# Nanobody recognition of an Enterococcus DeoR/GlpR regulator

The target is a DeoR/GlpR transcriptional regulator from Enterococcus, possibly a single domain of it. Its binding site spans strands, helices and loops, with a hydrophobic patch beside a polar cluster of threonines and lysines.

Target sequence: MALGLAGFSVDKVILGTTSFDKNYGHSTPNYETAEMKKSLINISRIKIVLCESSKINQRSFKQFAAPDECDYLITDSHITQEQKAELDGLRVNLLIA

Starting nanobody (VHH): EVQLVESGGGLVQPGGSLRLSCAASGSTSGIDIMAWYRQAPGKGRELVAGIDRSGKTEYADSVKGRFTISRDNAKNTLYLQMNSLRPEDTAVYYCAFIELDGILLLDYIYWGQGTLVTVSS

All structures and binding effects described here are computed, and none has been measured. Numbering runs sequentially along each chain and follows no antibody scheme.

In the starting complex, the binder's CDR3 sets L105 on the hydrophobic patch and D107 in the polar cluster. Its framework residues Y37, R45, L47 and W111 meet the target's N57 to F61 stretch. Each variant is compared with the baseline, the best design so far, beginning with this one.

1. Y59->F + D107->N. Binder Y59, in CDR2, grazes target F61. Binder D107 lies against target T17 and T18, hydrogen-bonds to T18 and, through its backbone, to K55, and forms a salt bridge with K37. The variant comes out far behind in the prediction, with no reliable pose. Asparagine keeps the shape of aspartate without its charge, so the missing charge is a likely cause, though the two changes are not separated.

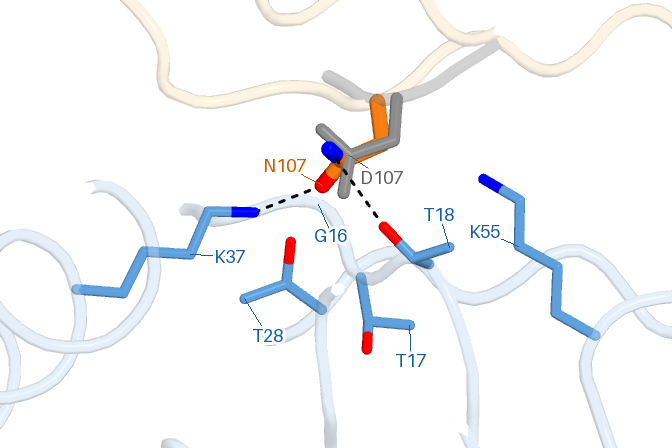
D107->N near target T18, K37 and K55, with the old side chain gray, the new one orange and target residues blue. Only one of the repeated predictions is pictured each time, with dashes for its possible hydrogen bonds; the text follows the consensus of the predictions, so the two can differ.

2. E58->P + D107->T + I109->L. Binder E58, in CDR2, touches target F61 and pairs with K62. In CDR3, D107 bonds to target T18 and K37, and I109 rests on target T18 and K55. The predicted loss is large, and the binder cannot be placed with confidence. Threonine is uncharged and proline restricts the backbone, either of which could contribute.

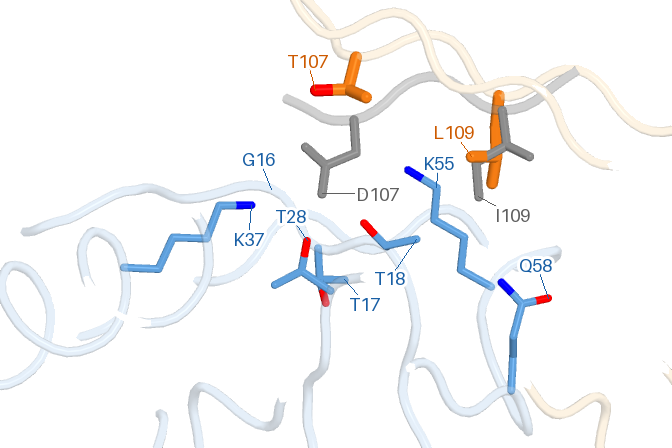
D107->T + I109->L laid onto the baseline pose, near target T18, K37 and K55.

3. G30->S + L100->F + I109->V. Binder G30, in CDR1, makes no lasting contact. In CDR3, L100 only brushes target T18, T28, N30 and T33, while I109 rests on target T18 and K55. This variant is a better predicted binder and becomes the baseline, carrying all three changes forward. Binder F100 settles against target P29 and T33, and binder I98 now reaches P29 too. S30 stays out of contact, and V109 only skims its neighbors. The aromatic ring plausibly fills space that leucine leaves open, but its share of the gain is not isolated.

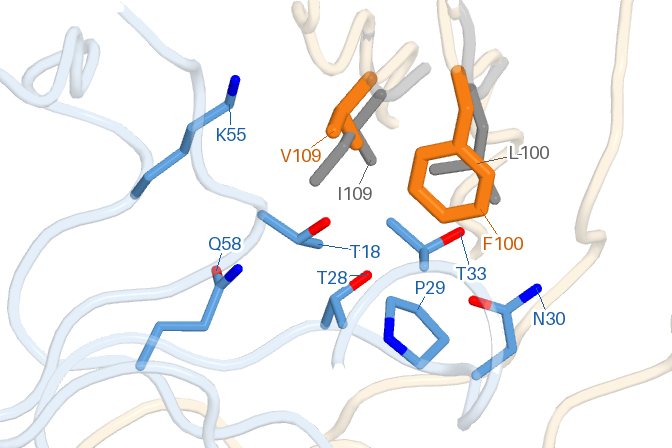
L100->F + I109->V with target T18, P29, T33 and K55.

4. E58->W + L105->Y + D107->T. Binder L105 sits on target L15, M36 and L40, with a main-chain hydrogen bond to G16. Binder E58 meets target F61 and K62, and binder D107 holds target T18 and K37. The changes are predicted to destabilize the complex severely, and no dependable pose emerges. Removing the carboxylate at 107 may be enough, although a hydroxyl on the hydrophobic patch could add to the cost.

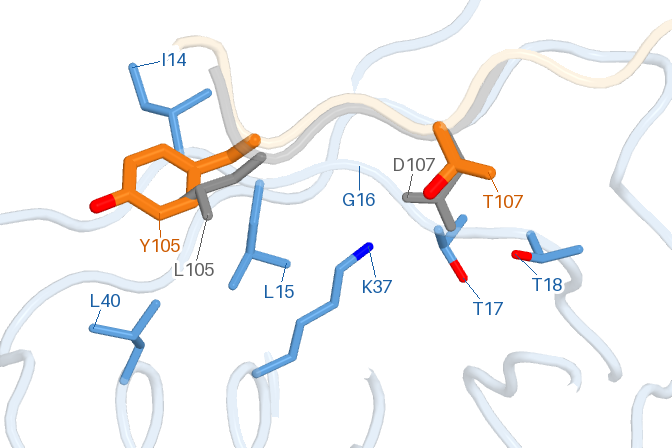
L105->Y + D107->T laid onto the baseline pose, near target L15, T18, K37 and L40.

5. E58->F + Y59->M + D107->Q. Both CDR2 residues border target F61, with E58 also pairing with target K62, while binder D107 engages target T18 and K37. A much weaker binder is expected. Binder Q107 hydrogen-bonds to target T18 and T28 but forms no salt bridge. Binder F58 lies on target N30 and F61, M59 grazes F61, and binder I98 and F100 leave target P29. Neutral hydrogen bonds appear to be a poor substitute for the charge pair with K37.

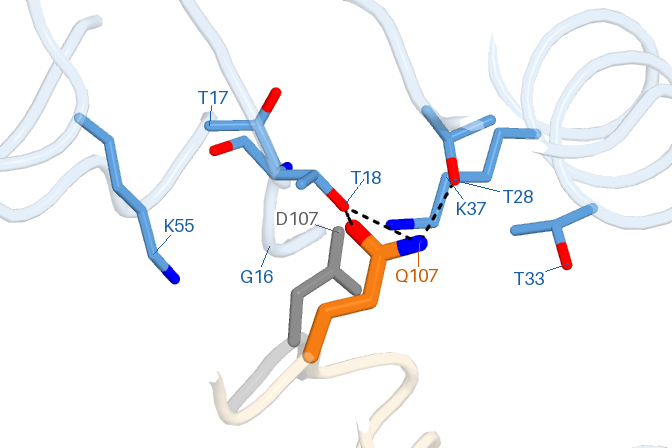
D107->Q with target T18, T28 and K37.

6. I33->L + F100->Y. Binder I33, in CDR1, touches target P29, and binder F100 covers target P29 and T33. The pair comes out behind in the prediction. L33 keeps its contact, whereas Y100 gives up P29, lies against target N30 and T33, and hydrogen-bonds to T28. The hydroxyl may draw the ring away from a favorable nonpolar contact with proline.

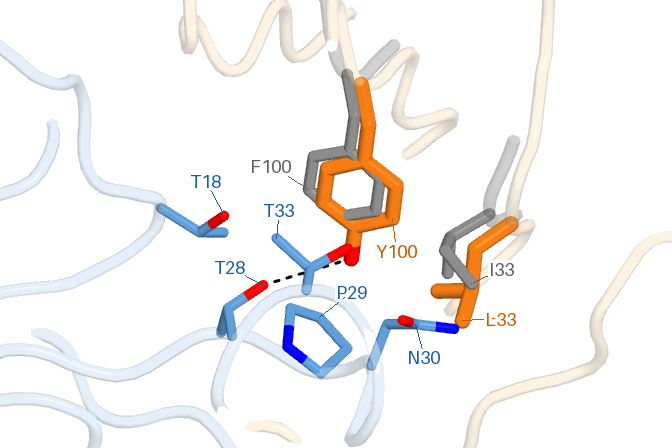
I33->L + F100->Y with target T28, P29, N30 and T33.

7. I33->F + E58->D + V109->D. In the baseline these binder residues respectively touch target P29, engage F61 and K62, and skim T18 and K55. The result is a large predicted loss. F33 and D58 keep the old contacts. Binder D109 gains a salt bridge with target K55 but sits close to target E52, and binder D107 loses its backbone bond to K55. Repulsion between the acids and disturbance of D107 probably outweigh the new pairing.

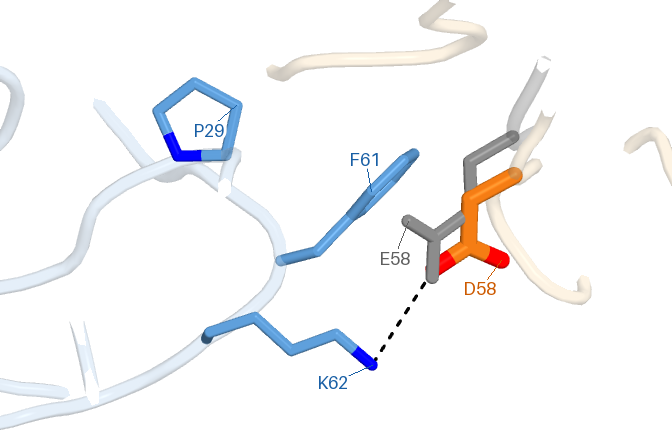
E58->D with target P29, F61 and K62.

8. L105->H + D107->W. The binder's leucine occupies the patch of target L15, M36 and L40, and its aspartate bonds to target T18 and K37. The variant is a far poorer predicted binder and has no trustworthy pose. Both changes look mismatched, since histidine brings polarity to a nonpolar surface and tryptophan brings uncharged bulk to a polar one.

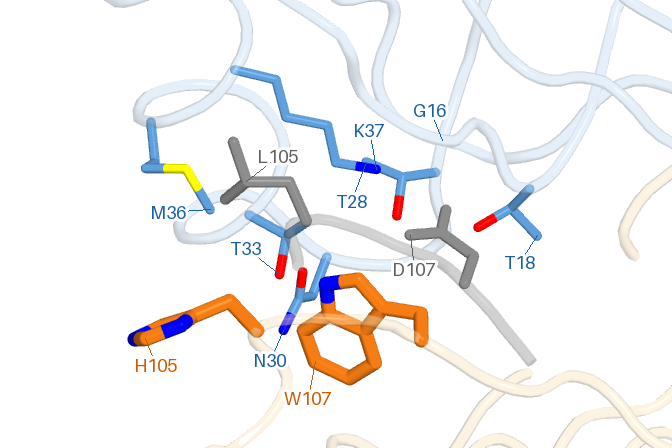
L105->H + D107->W laid onto the baseline pose, near target T18, M36 and K37.

9. E58->I + F100->W + L104->M. Binder E58 contacts target F61 and K62. In CDR3, F100 covers target P29 and T33, and L104 brushes target I14. The prediction puts this variant far behind, without a settled pose to explain why. Tryptophan may be too large at 100, or isoleucine unsuitable at 58. Keeping D107 is evidently not sufficient.

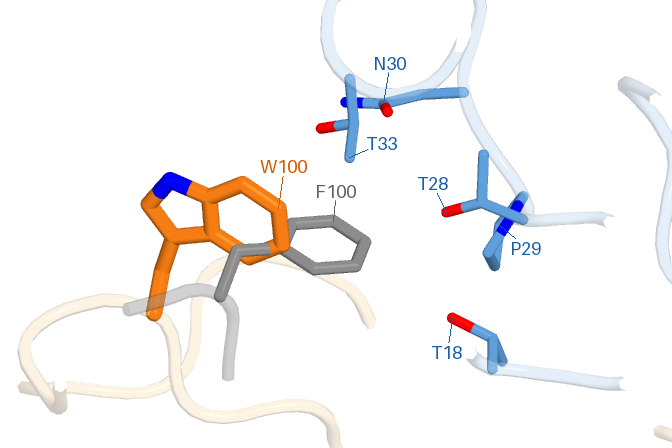
F100->W laid onto the baseline pose, near target P29, N30 and T33.

10. E58->D + L105->F. Binder E58 touches target F61 and pairs with K62, while binder L105 lies on target L15, M36 and L40. The changes are predicted to stabilize the complex, and both enter the baseline. D58 keeps F61 but loses the salt bridge, which therefore seems dispensable. F105 retains the patch and the main-chain bond to target G16, and binder I33 regains a contact with target N30. The ring might cover the patch more fully, but the contacts do not show which change helps.

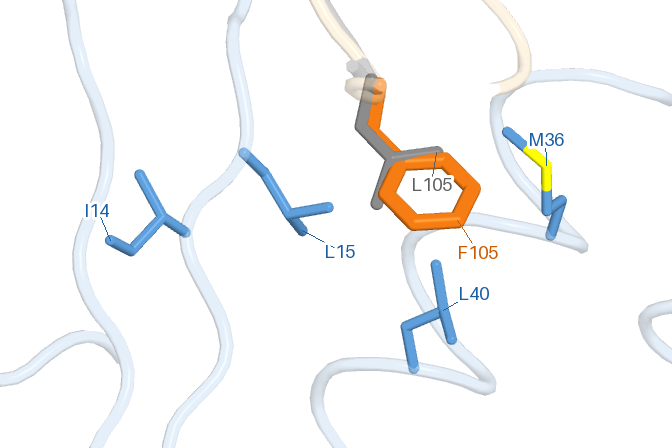
L105->F with target I14, L15, M36 and L40.

11. M34->K + I103->P + F105->L. Binder M34, in CDR1, and I103, in CDR3, have no persistent target contact, while F105 occupies the hydrophobic patch. Predicted binding is about the same, so the baseline stays. K34 and P103 remain out of contact and L105 keeps the partners of phenylalanine, though binder I33 leaves target N30. The patch appears to accept either hydrophobic side chain.

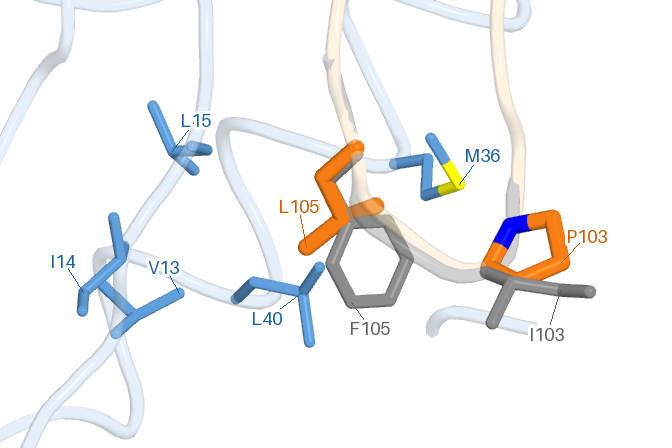
I103->P + F105->L with target I14, L15, M36 and L40.

12. D58->Y + F100->V + D107->Y. Binder D58 rests on target F61, F100 on target P29 and T33, and D107 bonds to target T18 and K37. A large predicted loss follows, with the binder's placement uncertain. Tyrosine cannot supply the negative charge at 107, and valine is probably too short to replace the ring at 100.

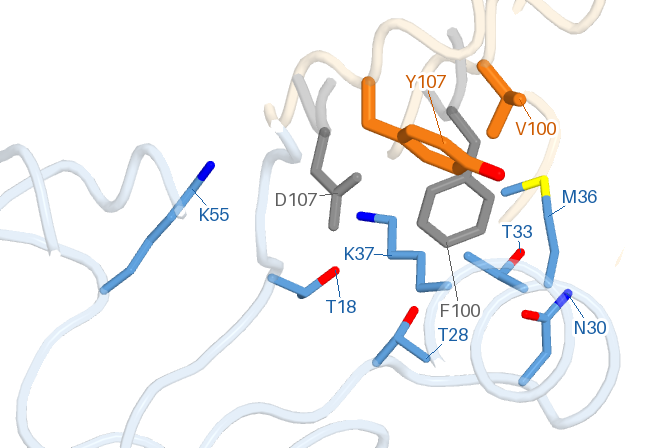
F100->V + D107->Y laid onto the baseline pose, near target T18, T33 and K37.

13. I103->P + F105->L. Binder I103 has no regular partner, and F105 sits on target L15, M36 and L40. The variant is roughly level in the prediction, and the baseline is kept. P103 stays clear of the target, while L105 preserves the patch contacts and the bond to target G16. Variant 11 differs only by M34->K, so that change appears close to neutral.

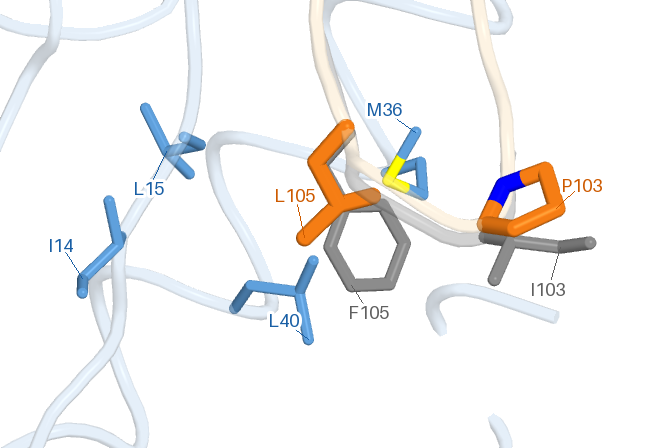
I103->P + F105->L beside target L15, M36 and L40.

14. F100->V + D107->Q. The binder's ring covers target P29 and T33, and its carboxylate engages target T18 and K37. This variant is expected to be a much weaker binder, and it yields no reliable pose. Glutamine again removes the charge, as in variant 5, and the smaller valine may weaken a neighboring anchor as well.

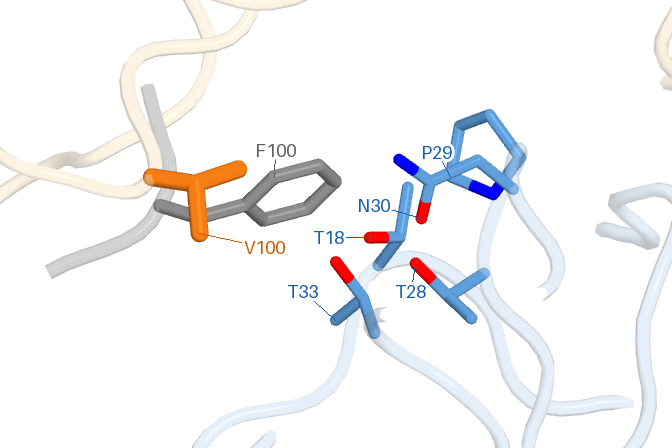
F100->V laid onto the baseline pose, near target P29 and T33.

15. M34->K + E99->R + F105->L. Neither binder M34 nor E99, in CDR3, contacts the target consistently, whereas F105 lies on the hydrophobic patch. There is no clear predicted gain or loss, and the baseline stands. K34 and R99 find no partners, and L105 keeps the existing ones. Even a charge reversal seems tolerable at 99, presumably because it lies outside the contact surface.

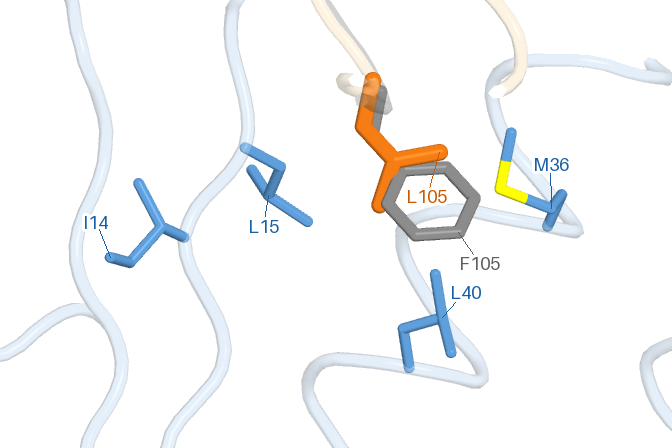
F105->L with target I14, L15, M36 and L40.

16. G102->L + I103->P + F105->L. Of these CDR3 residues only F105 has steady contacts, with target L15, G16, M36 and L40. The prediction is essentially unchanged, and nothing is carried forward. L105 holds the same partners and P103 has none. Binder L102 grazes target T33 and M36, and binder F100 adds target N30, contacts that are apparently too marginal to matter.

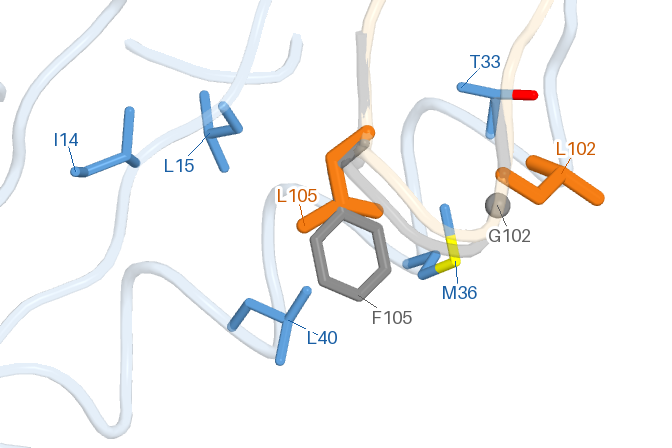
G102->L + F105->L with target L15, T33, M36 and L40.

17. I33->V + F105->E + V109->L. Binder I33 touches target P29 and N30, F105 covers the hydrophobic patch, and V109 skims target T18 and K55. The combination is predicted to destabilize the complex greatly. Binder E105 keeps the main-chain bond to target G16 but loses L15, M36 and L40. V33 retains only P29, and L109 rests on T18. The likeliest cause is the charged side chain at 105, which is costly to bury against nonpolar residues.

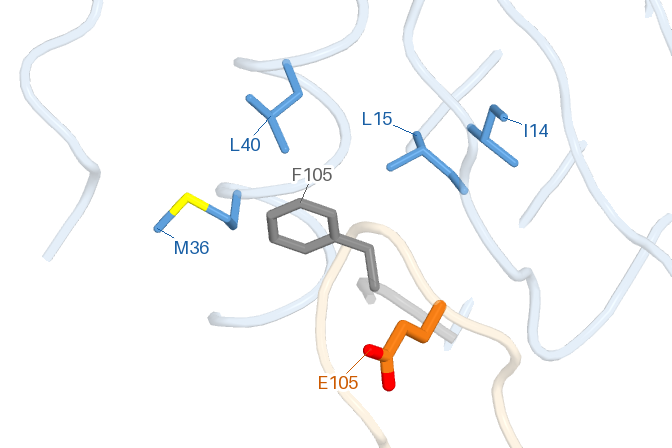
F105->E with target I14, L15, M36 and L40.

18. D58->L + I98->T. Binder D58 lies against target F61, and I98, in CDR3, against target P29. The variant falls far behind in the prediction, with no dependable pose from which to read contacts. Threonine may weaken the nonpolar cover on P29, but leucine also removes the acid at 58, and the effects cannot be told apart.

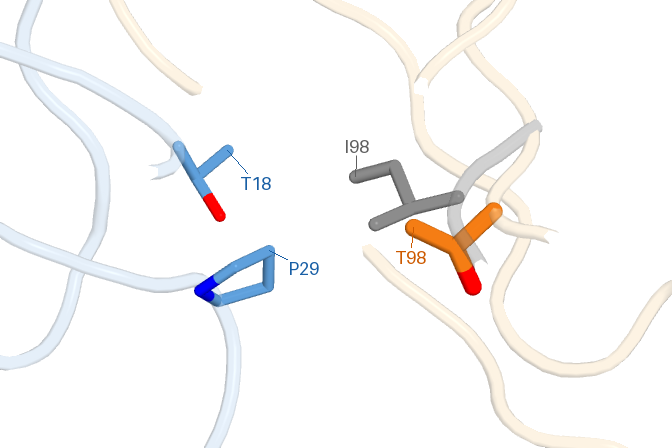
I98->T laid onto the baseline pose, near target T18 and P29.

19. Y59->D + F100->I. Binder Y59 brushes target F61, and F100 covers target P29 and T33. The outcome is a far poorer predicted binder. I100 keeps T33 but loses P29, D59 still only brushes F61, and binder D107 adds a hydrogen bond to the backbone of target T17. Losing the ring on proline is a plausible cause, although aspartate at 59 could also unsettle the binder's own structure.

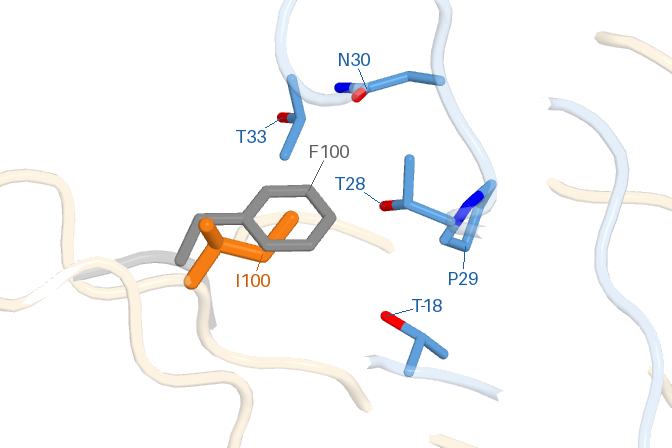
F100->I with target P29, N30 and T33.

The best design overall is variant 10, which carries G30->S + E58->D + L100->F + L105->F + I109->V. It comes out far ahead of the starting nanobody in the prediction, and its interface is modelled with confidence.

Final sequence: EVQLVESGGGLVQPGGSLRLSCAASGSTSSIDIMAWYRQAPGKGRELVAGIDRSGKTDYADSVKGRFTISRDNAKNTLYLQMNSLRPEDTAVYYCAFIEFDGILFLDYVYWGQGTLVTVSS

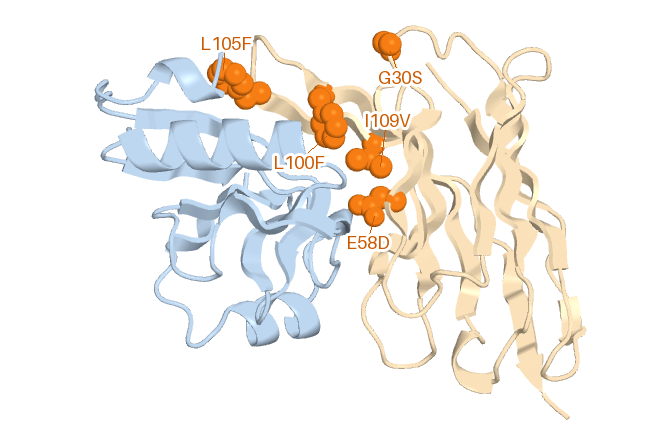
The final complex, with the target pale blue, the binder pale orange and the side chains that differ from the start as orange spheres.

The predictions favor a binder with three CDR3 anchors. The first is aspartate at 107, which hydrogen-bonds to target T18 and pairs with K37. Every variant that replaces it shows a large predicted loss, though always alongside other changes. The second is leucine or phenylalanine at 105, covering target L15, M36 and L40 while the main chain bonds to G16. The third is phenylalanine at 100, against target P29 and T33, with binder I33 and I98 adding nonpolar contact around the proline.

The binder's framework residues Y37, R45, L47 and W111 hold the target's N57 to F61 stretch in both the starting and final designs, but their tolerance of change is untested. The favored designs also keep an acid at binder position 58, with or without a salt bridge to target K62, and tyrosine at 59. Binder positions 34, 99, 102 and 103 accept the changes tried with little predicted effect.

The predictions argue against removing the charge at binder position 107, placing polar or charged groups at 105, exchanging the phenylalanine at 100 for a smaller, larger or hydroxylated side chain, and putting an acid at 109 near target E52.